Interviewer: The target is a NIPSNAP domain-containing protein from Sordariomycetes: MTLAVRGVVELFRLVNRQHELHRQILAFSLSHDCTSVRIYGHYAEIKGKLTTYYHHPIHSYRFENEEEEGKWAAHRFVKNVYEKWVPDHYERICSAINQLPLVSEFFVELW

The starting minibinder is: DKFIRAFLKALALIREDAGKLSPPMAYFAFDDLLGLFSEEEREKYSEEELMKIYGEAAKRIAKMAGKLSEEEFKKAAKEYIEKIKRKVEKERQ

Here is the predicted structure of the unmutated complex.
Amino acid sequence: MTLAVRGVVELFRLVNRQHELHRQILAFSLSHDCTSVRIYGHYAEIKGKLTTYYHHPIHSYRFENEEEEGKWAAHRFVKNVYEKWVPDHYERICSAINQLPLVSEFFVELW
Amino acid sequence: DKFIRAFLKALALIREDAGKLSPPMAYFAFDDLLGLFSEEEREKYSEEELMKIYGEAAKRIAKMAGKLSEEEFKKAAKEYIEKIKRKVEKERQ
Repeated sequence: MTLAVRGVVELFRLVNRQHELHRQILAFSLSHDCTSVRIYGHYAEIKGKLTTYYHHPIHSYRFENEEEEGKWAAHRFVKNVYEKWVPDHYERICSAINQLPLVSEFFVELW
Repeated sequence: DKFIRAFLKALALIREDAGKLSPPMAYFAFDDLLGLFSEEEREKYSEEELMKIYGEAAKRIAKMAGKLSEEEFKKAAKEYIEKIKRKVEKERQ
């Protein structure tokens, strides 16, 4: 998970589009135990050459105490991620890949 | 991070040799190459070994990029990286 976020950030730095990623959720993670589910969003703060990585709780649901509305809210969140965030993220990554510089330019500047 | 450098170089090599990638090919290159190594596997390879593995895979996959279906491309990348990984492990003996 953390490596995937770092991979996206560094890809975008190579194409000078890292500013598009500032404080945007770049990955989701889910943790659970027998009583609850927690969903986290992972994002980065990008200030010049410095990148700092964070995660933030988005939703938390307890199975035993959750009303039916809360259970459907979790479902709607996951559905929204799949239907809106994933396609947008996919297009952004594909666009950046097709802007990658020639390997000789890549070696000169970043390595 | 040695892994990220090797990964990005491989991605750039594939794009350079294959030209503009269709969205499915671009995404499979990104996702499959990034995720083919476990965390433990990434740590046991040196940067030189990672560059060799990804460099050889990138050359082969770029030649196939315009000719293979999405599933064939995904499979070829995975198979080729596994083959190169075994070769590198043998050389370490």

Designer: All structures and outcomes here come from comparing computed predictions, not from measurements.

Interviewer: Could R5M, E16G, G19Y and L21S cost the binder some of its grip?

Designer: Yes, the predicted grip loosens sharply. In the parent, our best design so far, R5 rests against target W111, E16 hydrogen-bonds to the target's V103 backbone, and L21's backbone bonds to target N98, which G19 grazes. The variant cannot be placed reliably, and no single mutation can be blamed.

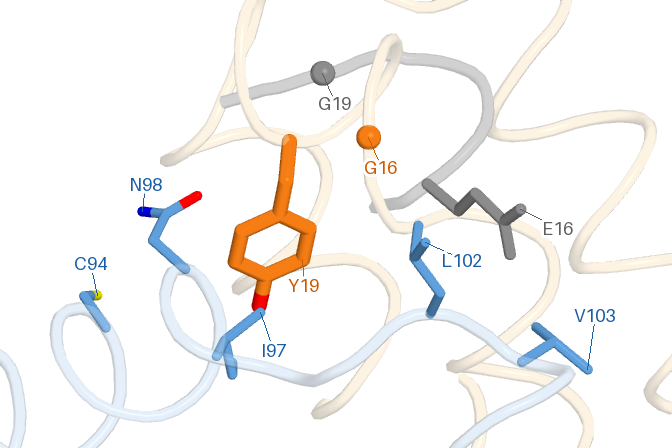
G19Y and E16G overlaid on the parent's pose near target N98 and V103, with old side chains gray, new ones orange and target residues blue. The close-ups each come from a single predicted structure, whose polar contacts are dashed; the discussion ignores those that don't recur across predictions.

Interviewer: Is the L21P variant worse at binding than the parent?

Designer: Yes, it's predicted to be far worse, with no dependable pose. Proline lacks a backbone amide hydrogen and restricts the loop's shape, so it may disrupt the bond to target N98.

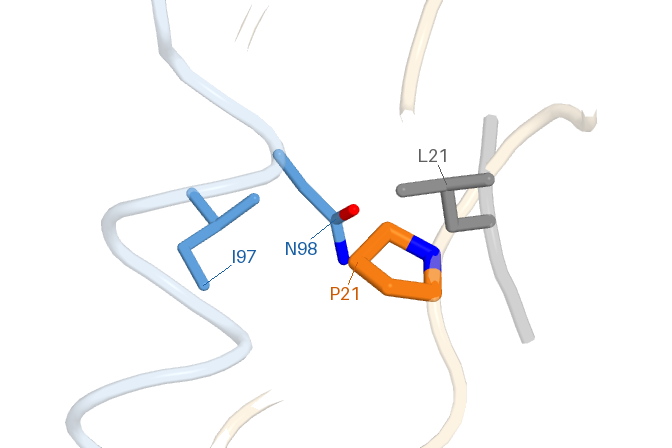
L21P beside target I97 and N98.

Interviewer: Does P24E show enhanced affinity?

Designer: Yes, predicted affinity is enhanced, and this becomes the parent. In helix 2, P24 only brushes target Y90, and glutamate has no steady partner. Elsewhere, binder R15 gains a hydrogen bond to the target's P101 backbone, but the local contacts don't explain the improvement.

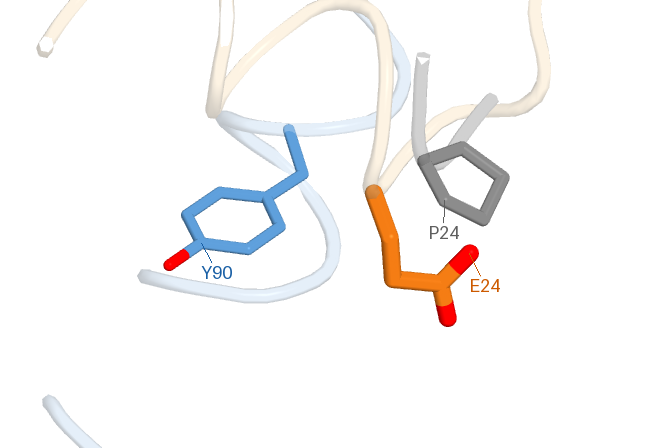
P24E beside target Y90.

Interviewer: So if I introduce K20R, L34A, M51R and Y54F, does binding go down?

Designer: Yes, predicted binding drops. Alanine loses L34's contacts with target L3 and A4, while the other mutated positions have little or no contact either way. Lost hydrophobic packing is a plausible cause, though it isn't isolated.

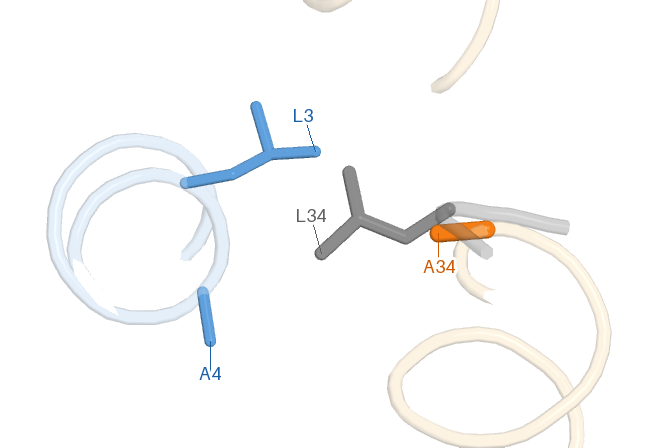
L34A near target L3 and A4.

Interviewer: Do L8W, A12I, G19R and S22I improve recognition of the target?

Designer: No, modelled recognition worsens greatly, and the binder's placement becomes uncertain. In the parent's helix 1, L8 nestles among target E10, L11, L14 and F107, and A12 meets target L100 and F107. Larger side chains may not fit there, although the two loop mutations could also matter.

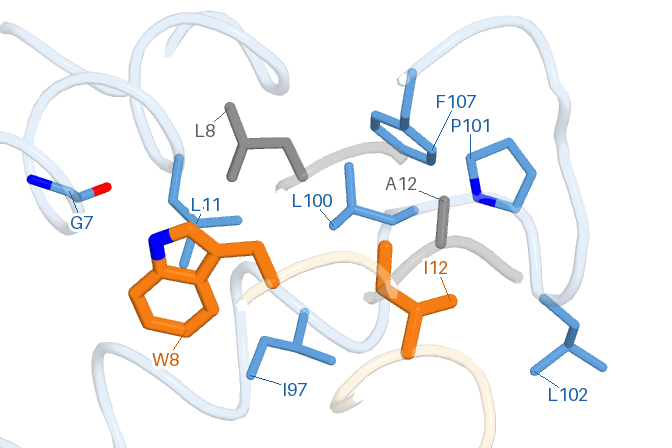
L8W and A12I near target L11, L100 and F107.

Interviewer: Could L11K loosen the binder's grip?

Designer: Yes, the expected grip is far weaker, and no clear binding mode emerges. The binder's L11 lies against target I97, so lysine probably forces a charge into a hydrophobic contact, where shedding water is costly.

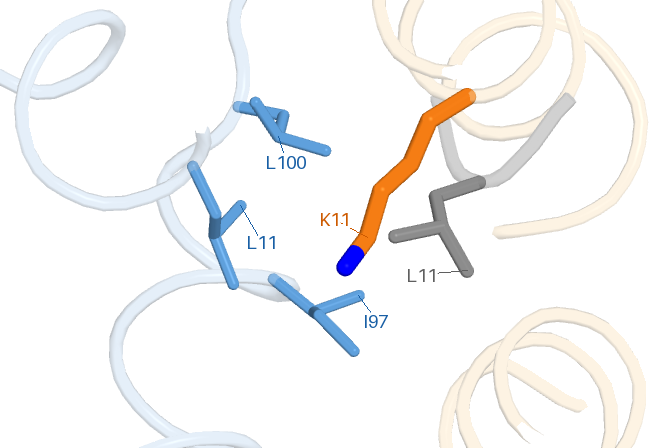
Binder L11K overlaid on the parent's pose near target L11, I97 and L100.

Interviewer: Is Y27A worse at binding than the parent?

Designer: No, it's predicted to be better, and it's carried forward with P24E. Tyrosine contacts target Y90 and I93, whereas alanine keeps only Y90. Binder I4 gains target R6 and G7, and binder R15 bonds to the target's I97 backbone, though contacts with target F107 are lost. A smaller side chain on helix 2 may let the binder settle differently.

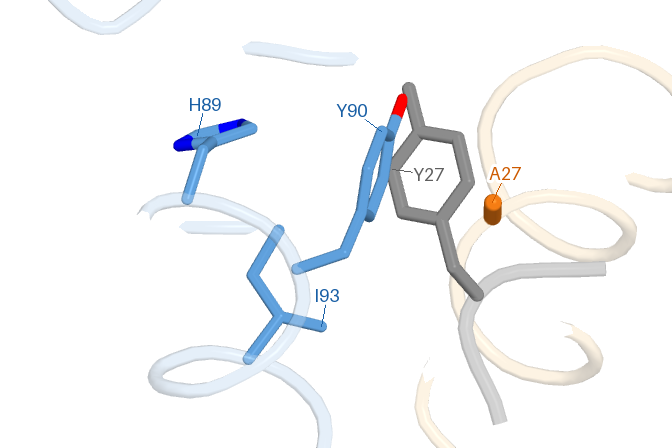
Y27A near target H89, Y90 and I93.

Interviewer: Do K9F, L34A, Y45K and I61L enhance affinity?

Designer: No, computed affinity is greatly diminished. Position 9 trades target W111 for V103 and F107 while keeping F106, and position 34 loses target A4. Positions 45 and 61 stay off the interface. L34A again accompanies a loss, which is suggestive without proving it responsible.

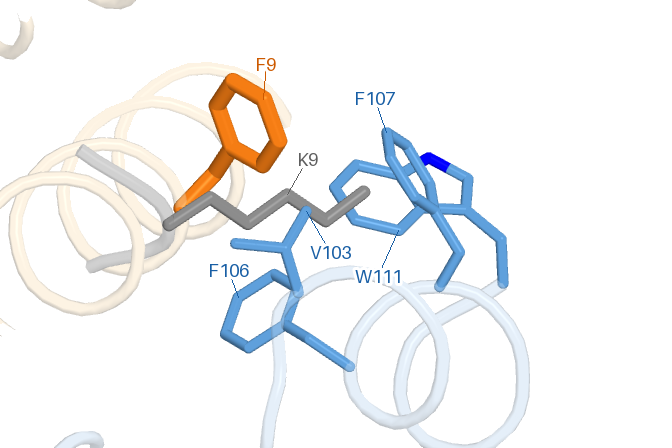
K9F among target V103, F106, F107 and W111.

Interviewer: If I introduce M51V, does binding go down?

Designer: No, predicted binding holds about steady, and the parent stays. Neither side chain at this helix 4 position keeps a lasting target contact. Binder D1 gains a salt bridge to target R6, without evident benefit.

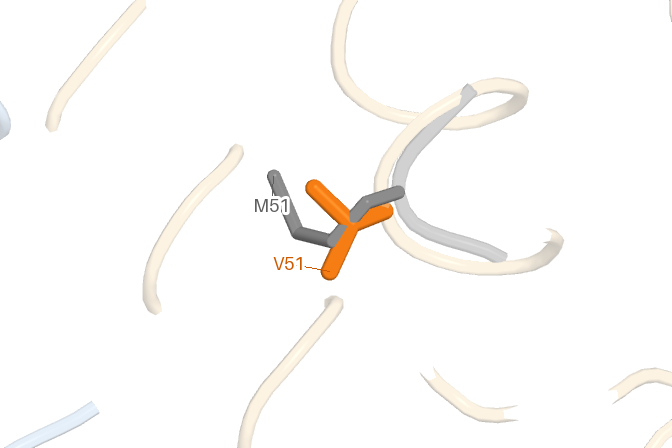
M51V, with no target residue close enough to draw.

Interviewer: Do A12I, R15H, A27M and L34F confer improved recognition?

Designer: No, predicted recognition is much worse. R15 bonds to the target backbone at I97, L100 and P101, while the shorter histidine bonds only at N98. The larger residues at 12, 27 and 34 find new partners, yet binder F3 and I4 lose target L3. Lost hydrogen bonds and crowding could both contribute.

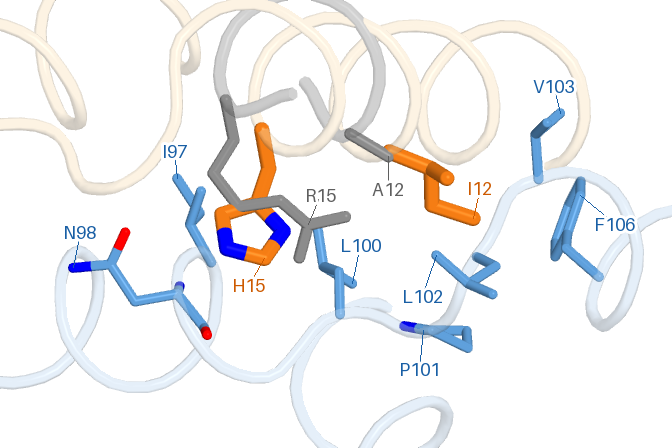
R15H and A12I near target I97, N98, L100, P101 and F106.

Interviewer: Could F30L cost the binder some grip?

Designer: Yes, a great deal in the prediction. From helix 2, F30 lies across target G7, V8 and I93. Leucine keeps the latter two but exchanges G7 for Y90. The broad aromatic ring probably covers the space left by the target's glycine in a way leucine cannot.

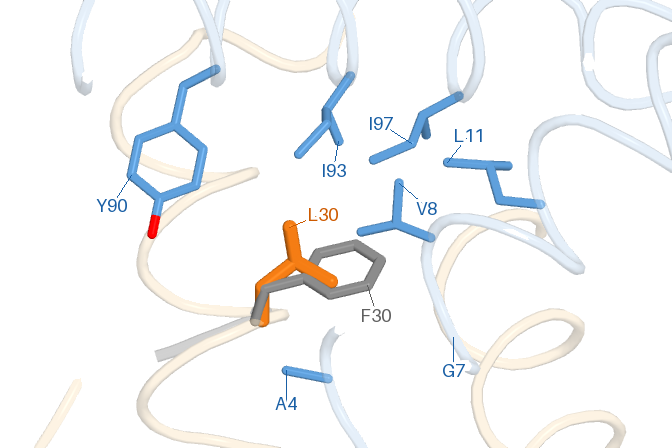
F30L among target G7, V8, Y90 and I93.

Interviewer: Is a variant with F3Y, I4Q, R15L and A26W worse at binding?

Designer: Yes, far worse as modelled, with no trustworthy placement. Leucine cannot reproduce R15's side-chain hydrogen bonds, and tryptophan may crowd target C94, where A26 fits. The other mutations add polarity beside target L3. Their effects can't be separated.

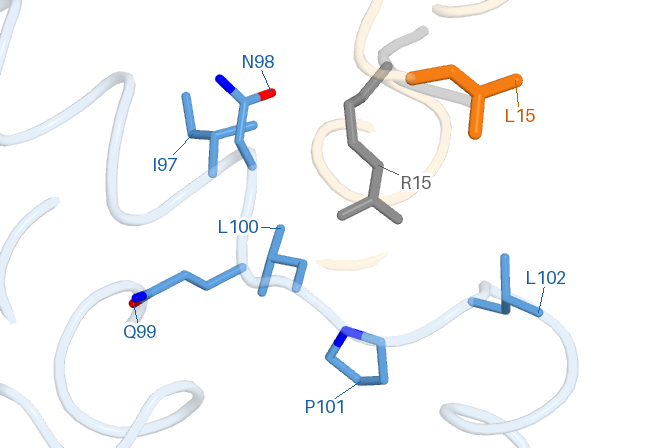
R15L overlaid on the parent's pose beside target I97 through L102.

Interviewer: Do D1S, K9L, D31Y and M51V give enhanced affinity?

Designer: Yes, predicted affinity rises, and all four join the parent. K9 touches target F106 and W111, whereas leucine meets F106 and F107, a good hydrophobic match. D31 hydrogen-bonds to target Y90, whereas tyrosine bonds to target H89 and leans on I93. Binder S1 only skims target R6, and M51V alone was neutral, so I suspect positions 9 and 31, though neither is isolated.

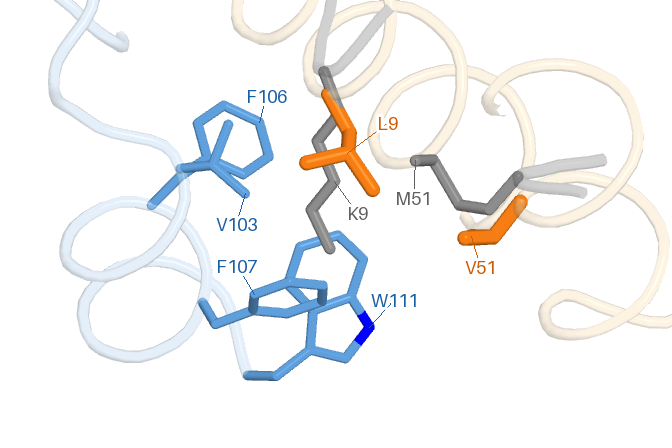
K9L and M51V with target V103, F106, F107 and W111.

Interviewer: So with L8F, L9G, R15Y and Y31E, does binding go down?

Designer: Yes, predicted binding falls steeply, and the pose is unresolved. Glycine removes the side chain facing target F106 and F107 and may weaken helix 1. The variant also replaces the hydrogen-bonding side chains at 15 and 31 and enlarges position 8, so several explanations fit.

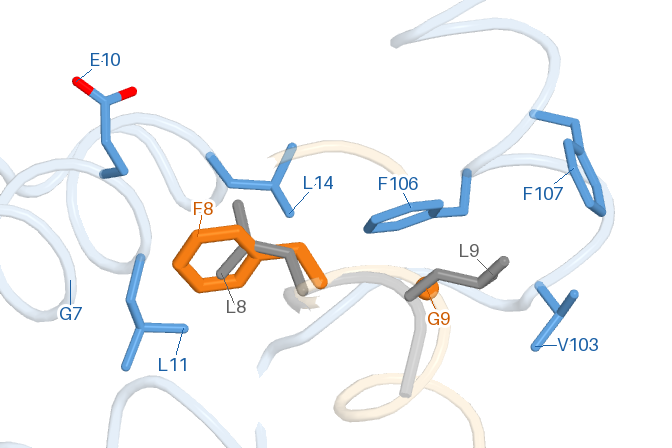
L8F and L9G overlaid on the parent's pose near target L11, L14, F106 and F107.

Interviewer: Does L21P improve recognition in this parent?

Designer: No, modelled recognition again worsens greatly. This time there is a pose to inspect: proline only grazes target C94 and N98, and the backbone hydrogen bond to N98 is gone. That supports the idea that this loop bond matters.

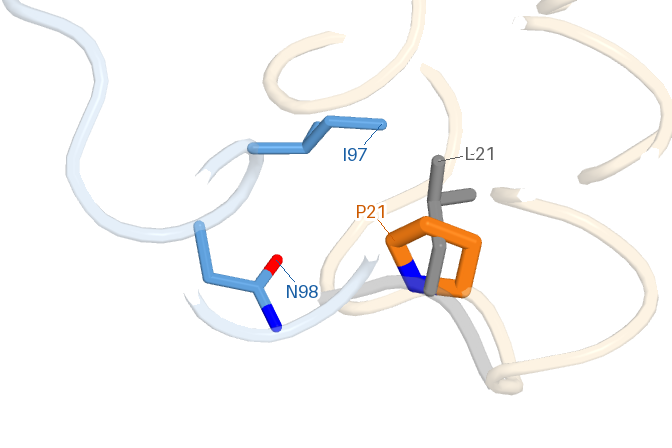
L21P next to target I97 and N98.

Interviewer: Could S1D, L9R, Y31F and I84V weaken the grip?

Designer: Yes, the computed grip loosens. Lacking the hydroxyl, F31 contacts target Y90 and I93 but loses the bond to H89. Position 9 trades target F106 for W111, and position 84 stays out of contact. D1 forms a salt bridge with target R6, apparently too little to compensate.

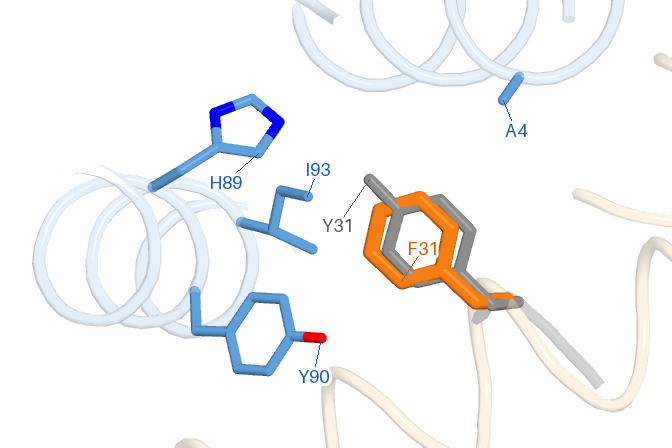
Y31F near target H89, Y90 and I93.

Interviewer: Is the variant with R15I, K20Q, A26L and E47D worse than the parent?

Designer: Yes, it's expected to bind far worse, and its position on the target is unclear. Isoleucine cannot make R15's bonds to the target backbone, and leucine may be too bulky against target C94. K20 and E47 touch target N98 and W111 respectively, so replacing them could matter too.

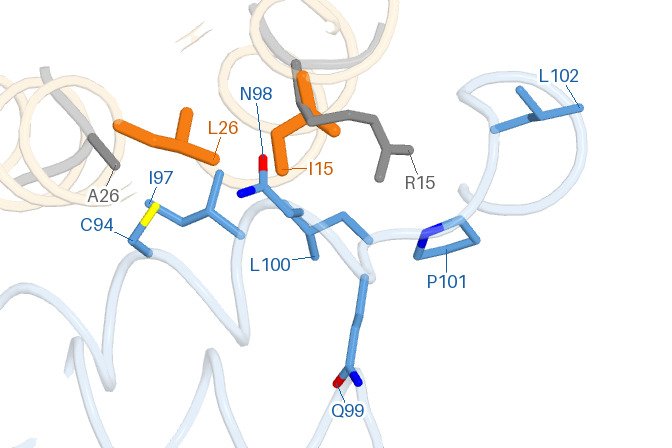
R15I and A26L overlaid on the parent's pose near target C94, N98, L100 and P101.

Interviewer: Which design is best overall?

Designer: The one carrying D1S, K9L, P24E, Y27A, D31Y and M51V, which has a confidently modelled interface and is predicted to bind far better than the start: SKFIRAFLLALALIREDAGKLSPEMAAFAFYDLLGLFSEEEREKYSEEELVKIYGEAAKRIAKMAGKLSEEEFKKAAKEYIEKIKRKVEKERQ

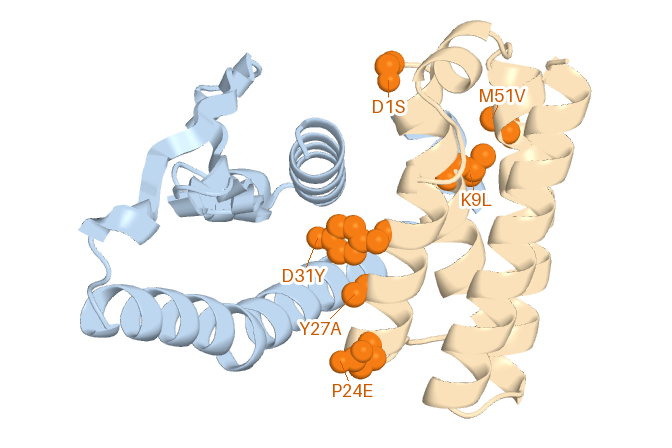
The whole final complex, with the target pale blue, the binder pale orange and side chains that differ from the start as orange spheres.

Interviewer: What does this target want from a binder?

Designer: The predictions favor hydrophobic packing from two helices, supported by hydrogen bonds. Single mutations give the clearest evidence: keep leucine at binder position 11 against target I97, phenylalanine at 30 over target G7, V8 and I93, and a backbone at 21 able to bond to target N98. Alanine is preferred to tyrosine at 27, and glutamate to proline at 24.

More tentatively, grouped mutations favor arginine at 15 to reach the target backbone around N98 to P101, leucines at 8, 9 and 34, small residues at 12 and 26, and tyrosine at 31 for target H89 and I93. The predictions argue against lysine at 11, proline at 21, leucine at 30 and, less certainly, extra bulk at 8, 12 or 26.